# Nanobody substitutions against a VRR-NUC domain-containing protein

The target was a bacterial VRR-NUC domain-containing protein.

Target sequence: MSSTPEGKVKKDIKKLLDEAGFWRAGAKQPDIPVAGSYYMPVQNGMGVIGIPDFVGVAWGGRRFDIEAKAPGEAPTPNQLKRHEEIVAAGGIVLVVDDVSKLAEFFNDHPPNEPWEPPCR

Starting nanobody, numbered sequentially along the chain: QVQLQESGGGLVEAGGSLRLSCLGSGLDSVYNNMGWFRQAPGKEREFVASISKLGLNTNYADSVKGRFTISRDNAKNTVYLQMSSLKPEDTAVYYCAGIDEDGEEVWGQGTQVTVSS

Predicted starting complex, target first:
């Protein structure tokens, strides 16, 4: 249980995802349509270094990843390398140090609707 | 323990309007997702509309798009379905459903909507 600044941002992102109607992997799939799905990779030292904190699917089947950071902090070099790999494969990466910006992003690009982010 | 209670059903003429309400009660009664389903006699239950807790994600069945509007008032633990331009084929029992924080579905008892021609 973390009360670090980054840990608080991560908790806020999870709350926002749940409140926006995302389905968390491992829970029963509901009959009510969901905005998308997500999963939080376990940080136990056995995974790929720099993997984002949230991995999911929304926007009509598009993979997205969210990297939580303490306010004002940037991704590490390993995280940036992973982000480049994900984007090159067609995924979406969001770096979030302020959950209100993520809320505005969902408002501008509703997760339950197909959306094609800029390709370049 | 957690319960959903629909209200606002009744008899209305074709072309009319009706507003359904779904009140959540019990501990932690505000749900992340809530929605409306309906079931006409002899038919399978079908999805009508849904809304996320923050209202950012709304969905509608094609058959009701442009005629029905879902909304919610979290301070009152209530979800609404504003139905306009009602047609006889909208006649059904309307059920409210919600997904709690543990991922469990909860259903109301249903309210009858009858649209006469």
């Amino acid at each position: 249980m973390s009360s670090t600044p980054e840990g608080k941002v991560k908790k806020d992102i999870k709350k926002l995802l749940d409140e926006a109607g995302f389905w968390r992997a491992g829970a029963k799939q509901p009959d009510i349509p969901v905005a998308g799905s997500y999963y939080m990779p376990v940080q136990n030292g056995m995974g790929v270094i720099g993997i984002p904190d949230f991995v999911g699917v929304a926007w009509g089947g598009r993979r997205f990843d969210i990297e939580a950071k303490a306010p004002g902090e940037a991704p590490t070099p390993n995280q940036l390398k992973r982000h480049e790999e994900i984007v090159a494969a067609g995924g979406i990466v969001l770096v979030v140090d302020d959950v209100s910006k993520l809320a505005e992003f969902f408002n501008d690009h509703p997760p339950n609707e197909p959306w094609e982010p800029p390709c370049r | 323990q957690v319960q959903l209670q629909e209200s606002g059903g009744g008899l209305v003429e074709a072309g009319g309007s009706l507003r359904l309400s779904c009140l959540g009660s019990g501990l932690d009664s505000v749900y992340n997702n809530m929605g409306w389903f309906r079931q006409a006699p002899g038919k399978e239950r079908e999805f009508v509309a849904s809304i996320s807790k923050l209202g950012l994600n709304t969905n509608y069945a094609d058959s009701v798009k442009g005629r029905f509007t879902i909304s919610r008032d979290n301070a009152k633990n209530t979800v609404y379905l504003q139905m306009s331009s009602l047609k006889p084929e909208d006649t059904a029992v309307y059920y409210c459903a919600g997904i709690d924080e543990d991922g469990e579905e909860v259903w109301g008892q249903g309210t009858q909507v009858t649209v006469s021609s």

None of these binders was made or assayed, and all structures and effects on binding are computed predictions.

## CDR2 and the residues around target I32

The first variant introduced G35I, N57Q and A97N into the starting nanobody, the initial incumbent (the best design so far). G35 and A97 had grazed target I32, while N57 lay against target A35 and hydrogen-bonded to N112. The variant ranked lower. It could not be placed reliably on the target, so the responsible substitution remained unknown.

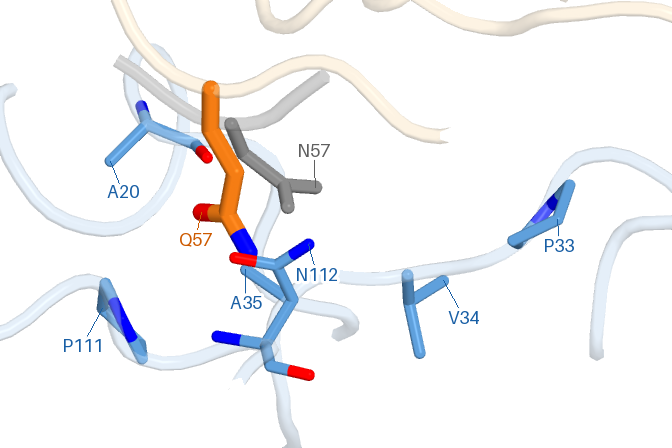
N57Q overlaid on the earlier pose near target A35 and N112, with the old side chain gray, the new one orange and target residues blue. Here and below, any dashes link polar atoms that lie close in one sampled model; a bond that most other predictions lack is treated as absent in the text.

S52R, L54Y and A97V came next. S52 had rested on target A20, L54 had met target E19 through a backbone hydrogen bond, and A97 had lightly touched target I32. The result was a predicted loss. No dependable pose emerged; arginine may have been too long for a site suited to serine.

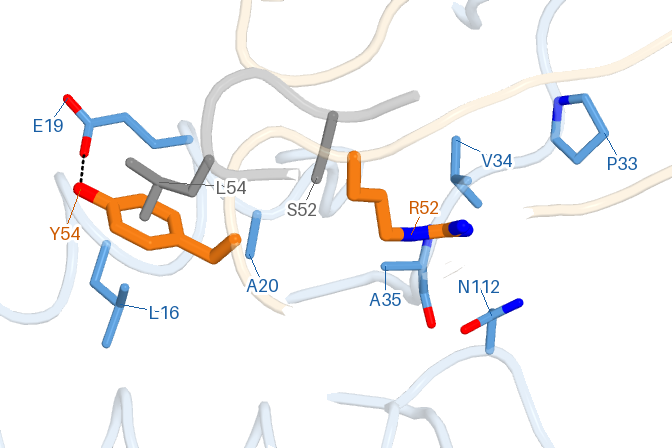
S52R and L54Y with target L16, E19 and A20.

S50N, L54F and I99L altered a serine at the edge of target I32 and P33, the leucine beside target E19, and an isoleucine against target P30 and I32. This variant was predicted to bind more weakly. Its placement was uncertain, although two of the substitutions preserved hydrophobic character.

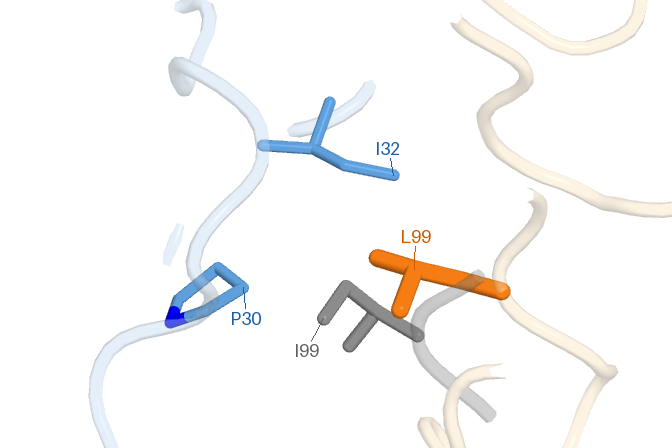
I99L with target P30 and I32.

L56K, G98F and G103R replaced a leucine contacting target N107 and glycines that skimmed target I32 and K28, respectively. The combination ranked below the incumbent. Without a credible pose, the effects of added charge and added bulk could not be separated.

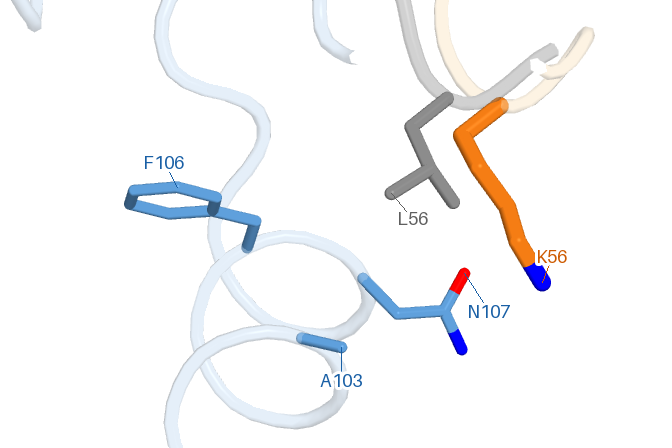
L56K overlaid on the earlier pose near target A103, F106 and N107.

N57Y was tried alone, replacing the asparagine that met target A35 and N112. A predicted loss followed. The model found no settled arrangement, and losing the asparagine's hydrogen bond to target N112 was one possible cause.

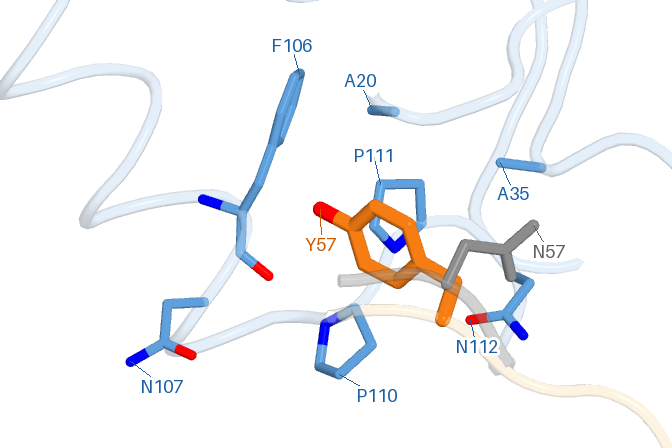
N57Y with target A35, P111 and N112.

N33W, G35N and G98A enlarged residues that had only brushed target I32, with N33 also near target G21 and P33. The variant ranked lower. Its binding mode was unresolved; a light contact may not have meant room for a larger side chain.

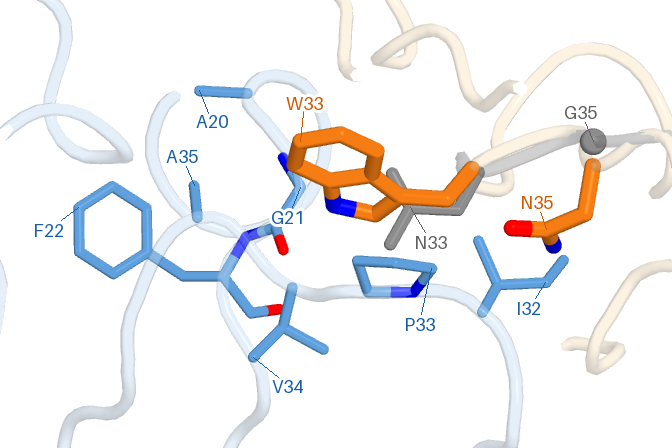
N33W and G35N overlaid on the earlier pose near target G21, I32 and P33.

S52G and L54G removed the side chains facing target A20 and E19, while G98N added one near target I32. Binding was predicted to weaken. No reliable complex formed in the model, possibly because the glycines sacrificed contact surface and loosened CDR2.

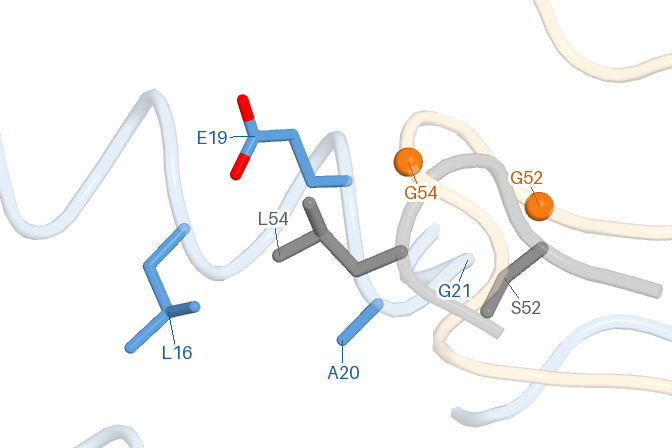
S52G and L54G with target L16, E19, A20 and G21.

M34L, S50D and K53L changed two residues on the fringe of target I32 and the lysine that formed a salt bridge with target E19. This set brought a predicted loss. The pose was indeterminate, but leucine could not have kept the salt bridge, which plausibly contributed.

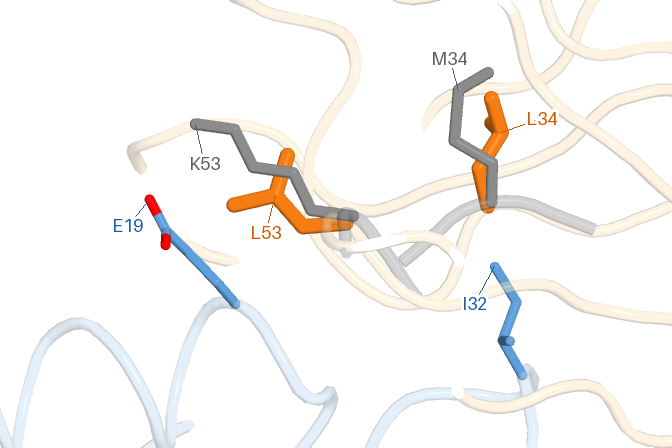
K53L and M34L overlaid on the earlier pose near target E19 and I32.

## Binder positions 56 to 58 and accompanying sites

L56Y, T58N and A97F were introduced together. L56 had contacted target N107, T58 had hydrogen-bonded through its backbone to target N112, and A97 had just reached target I32. The variant was predicted to bind more tightly and became the incumbent.

Y56 spread across target A20, F106, N107 and P111, forming hydrogen bonds to N107 and the backbone of A103. F97 settled against target I32, whereas N58 retained only a faint contact with target N112. Binder N57 shifted its close contact from target N112 to V34, and binder F37 lost target D31. Greater burial of nonpolar surface at positions 56 and 97 probably outweighed these losses, though neither substitution was isolated.

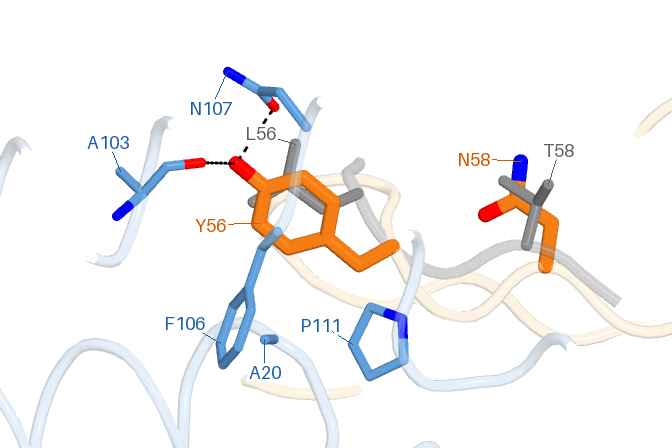
L56Y and T58N with target A20, A103, F106, N107 and P111.

Y56V, N57Y and E105Q were applied to this new incumbent. Y56 held the contacts just described, and N57 lay along target V34 and A35, hydrogen-bonded to the P33 backbone. E105 bonded to the backbone of target D31, close to its like charge. A predicted gain resulted, and all three substitutions were carried forward.

V56 kept the same nonpolar contacts without the tyrosine's hydrogen bonds. Y57 covered target P33, V34, A35, P111 and N112 and bonded to the V34 backbone. Q105 made only glancing contacts but removed the charge opposition. Binder F37 regained target D31, L54 reached A20, and I99 reached W23. N57Y alone had ranked lower in the starting design, so its effect appeared to depend on context, perhaps on a smaller neighbor at position 56.

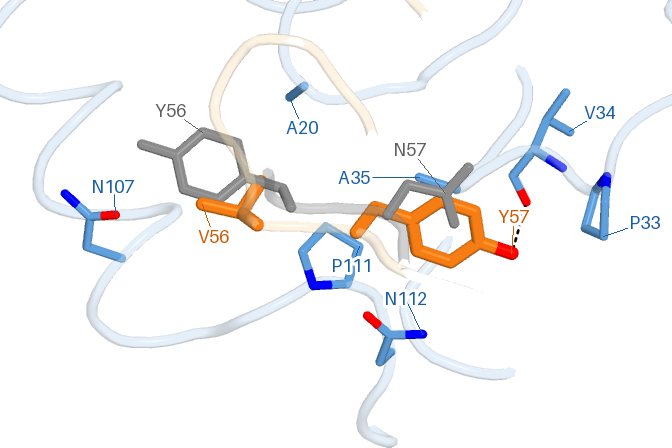
Y56V and N57Y with target A20, V34, A35, N107, P111 and N112.

The next variant carried L54F, N58Y and F97W. L54 had nestled against target L16, E19 and A20, N58 had a backbone hydrogen bond to target N112, and F97 covered target I32. It ranked far lower. No trustworthy pose was obtained, and the larger rings may together have overfilled the interface.

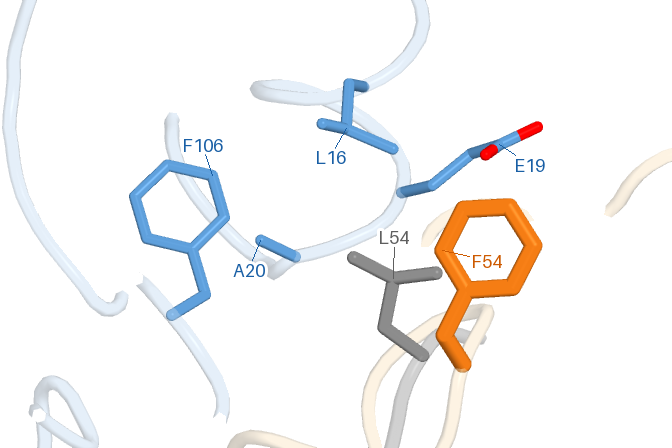
L54F overlaid on the earlier pose near target L16, E19, A20 and F106.

K53L, N58I and I99V changed the salt-bridge partner of target E19, the residue bonded to target N112, and the isoleucine spanning target W23, P30 and I32. The predicted loss was large. The nanobody's position was undefined; removing the charge pair and shortening a hydrophobic contact were both plausible causes.

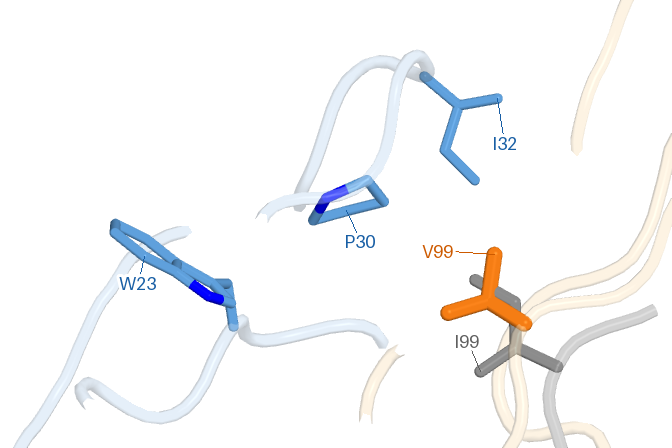
I99V with target W23, P30 and I32.

Y57W alone replaced the tyrosine that stretched from target P33 to N112 and bonded to the V34 backbone. The variant was predicted to bind much more weakly. W57 kept target A35 and N112 but turned toward A20 and G21, bonding to the A20 backbone and giving up P33, V34 and P111. Binder S52 lost its own hydrogen bond to target A20, and L54 lost its backbone bond to target E19. The larger ring therefore seemed to disturb neighboring CDR2 contacts.

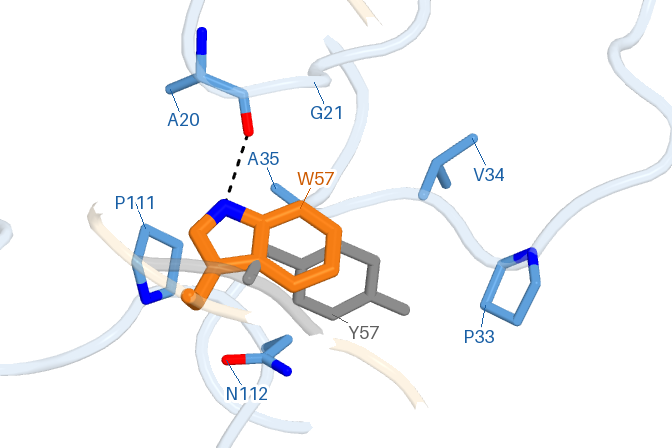
Y57W with target A20, G21, P33, V34, A35, P111 and N112.

## The surface near target E19 and its flanks

L54Q, V56I and F97M altered the leucine on target L16, E19 and A20, the valine among target A20, F106, N107 and P111, and the phenylalanine on target I32. This variant ranked lower. Q54 hydrogen-bonded to target E19 but lost L16, A20 and the backbone pairing. I56 retained only target F106, and M97 scarcely reached target I32. Binder S52 and N58 also lost hydrogen bonds. New polar contacts, including one from Q105 to target D31, apparently did not compensate for the poorer fit.

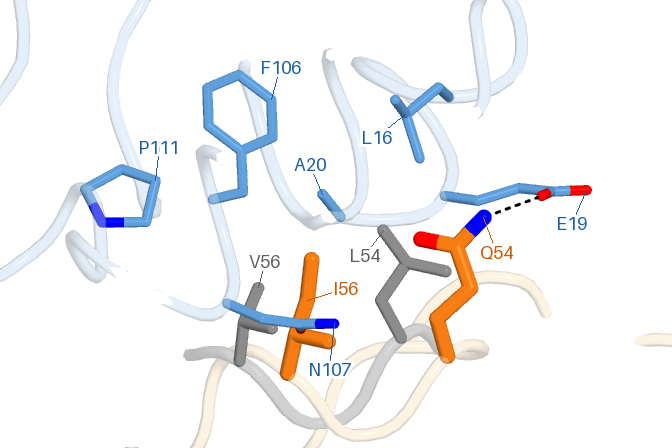
V56I and L54Q with target L16, E19, A20, F106, N107 and P111.

L54D, Y57Q and I99L replaced residues lying against target E19, V34 and I32, respectively. A large predicted loss ensued. The model could not position the variant with confidence. Aspartate would have brought negative charge toward target E19, and glutamine lacked the tyrosine's broad face.

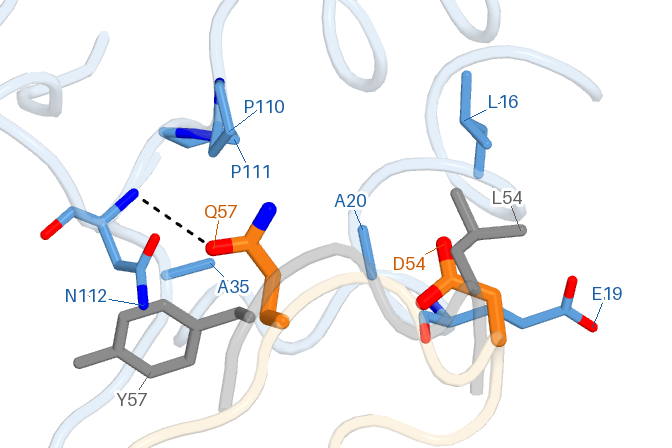
Y57Q and L54D with target L16, E19, A20, A35, P111 and N112.

N32R, S50F and V56E changed residues touching target D18, I32 and the patch around F106, respectively. The variant fell far below the incumbent in rank. Its pose was unreliable, though burying glutamate in a largely nonpolar patch would be expected to be costly.

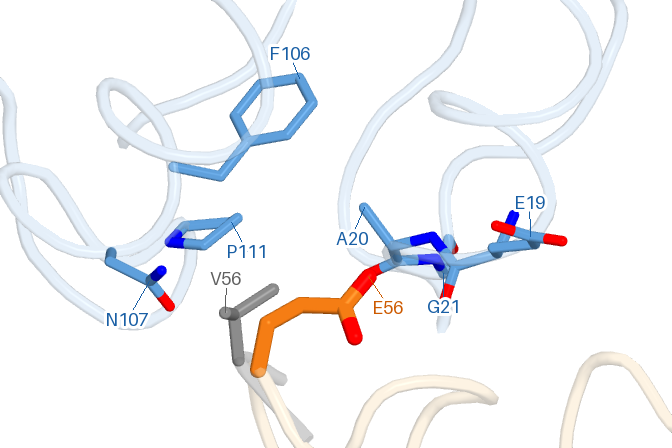
V56E overlaid on the earlier pose near target A20, F106, N107 and P111.

S50K, N58R and G103E put charges where serine had met target I32, asparagine had bonded to target N112, and glycine had grazed target W23. Binding was predicted to be much weaker. No clear binding mode remained; lysine may have been ill suited to the hydrophobic surroundings of target I32.

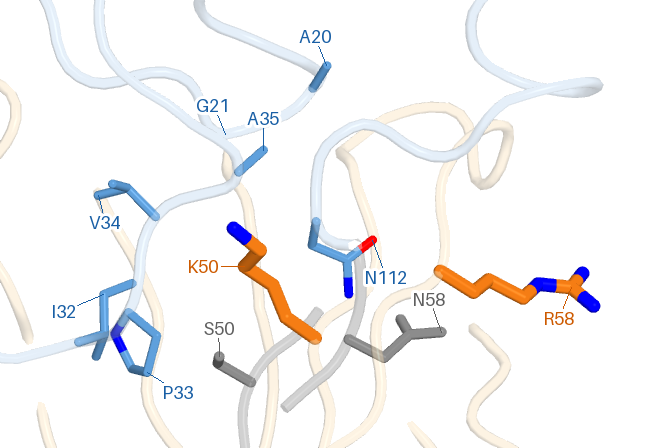
S50K and N58R with target I32, P33 and N112.

G103R was then tried alone, at the glycine that had skimmed target W23. It gave a predicted gain and was retained. R103 formed a salt bridge with target D18 and lay against W23, benefits that evidently exceeded any repulsion from nearby target R24. The same substitution had ranked lower alongside L56K and G98F, where those partners or the different background may have masked its value.

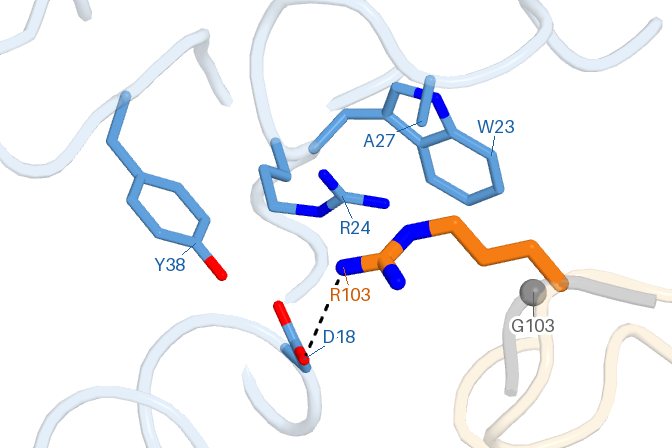
G103R with target D18, W23 and R24.

## The complex and the target's preferences

The best design carried L56V, N57Y, T58N, A97F, G103R and E105Q. It ranked far higher than the start, with moderate confidence in its predicted interface.

Final sequence: QVQLQESGGGLVEAGGSLRLSCLGSGLDSVYNNMGWFRQAPGKEREFVASISKLGVYNNYADSVKGRFTISRDNAKNTVYLQMSSLKPEDTAVYYCFGIDEDREQVWGQGTQVTVSS

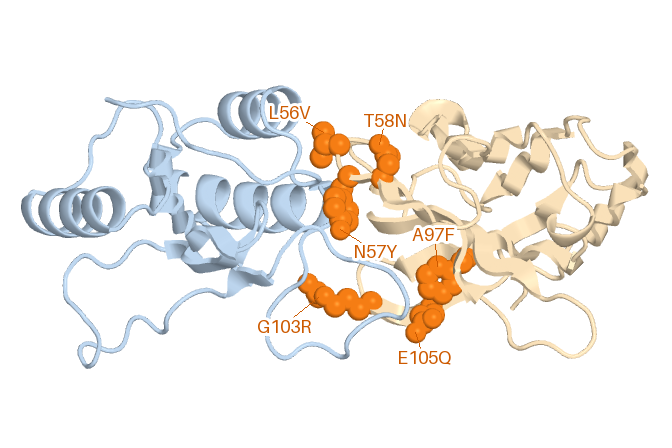
The final complex, with the target pale blue, the binder pale orange and side chains that differ from the start shown as orange spheres.

The predictions favored a closely fitted CDR2: a small S52 at target A20, positive K53 paired with target E19, and aliphatic L54 against target L16 and A20, with backbone hydrogen bonds to target E19 intact. They also favored compact V56 on the target F106 and P111 patch, beside Y57 along target P33 to A35. Around target I32 and P33, hydrophobic binder residues F37, F47, F97 and I99 carried the interface, while R103 supplied both charge for target D18 and contact surface for W23. Neutral Q105 may have suited acidic target D31.

The predictions argued against tryptophan at binder position 57 and, less directly, against charge at 50 or 56, replacement of K53 or L54, and extra bulk at 35 or 98. Only the preferences for R103 and for Y57 over tryptophan were isolated by single substitutions; the others were inferred from combined changes and modelled contacts.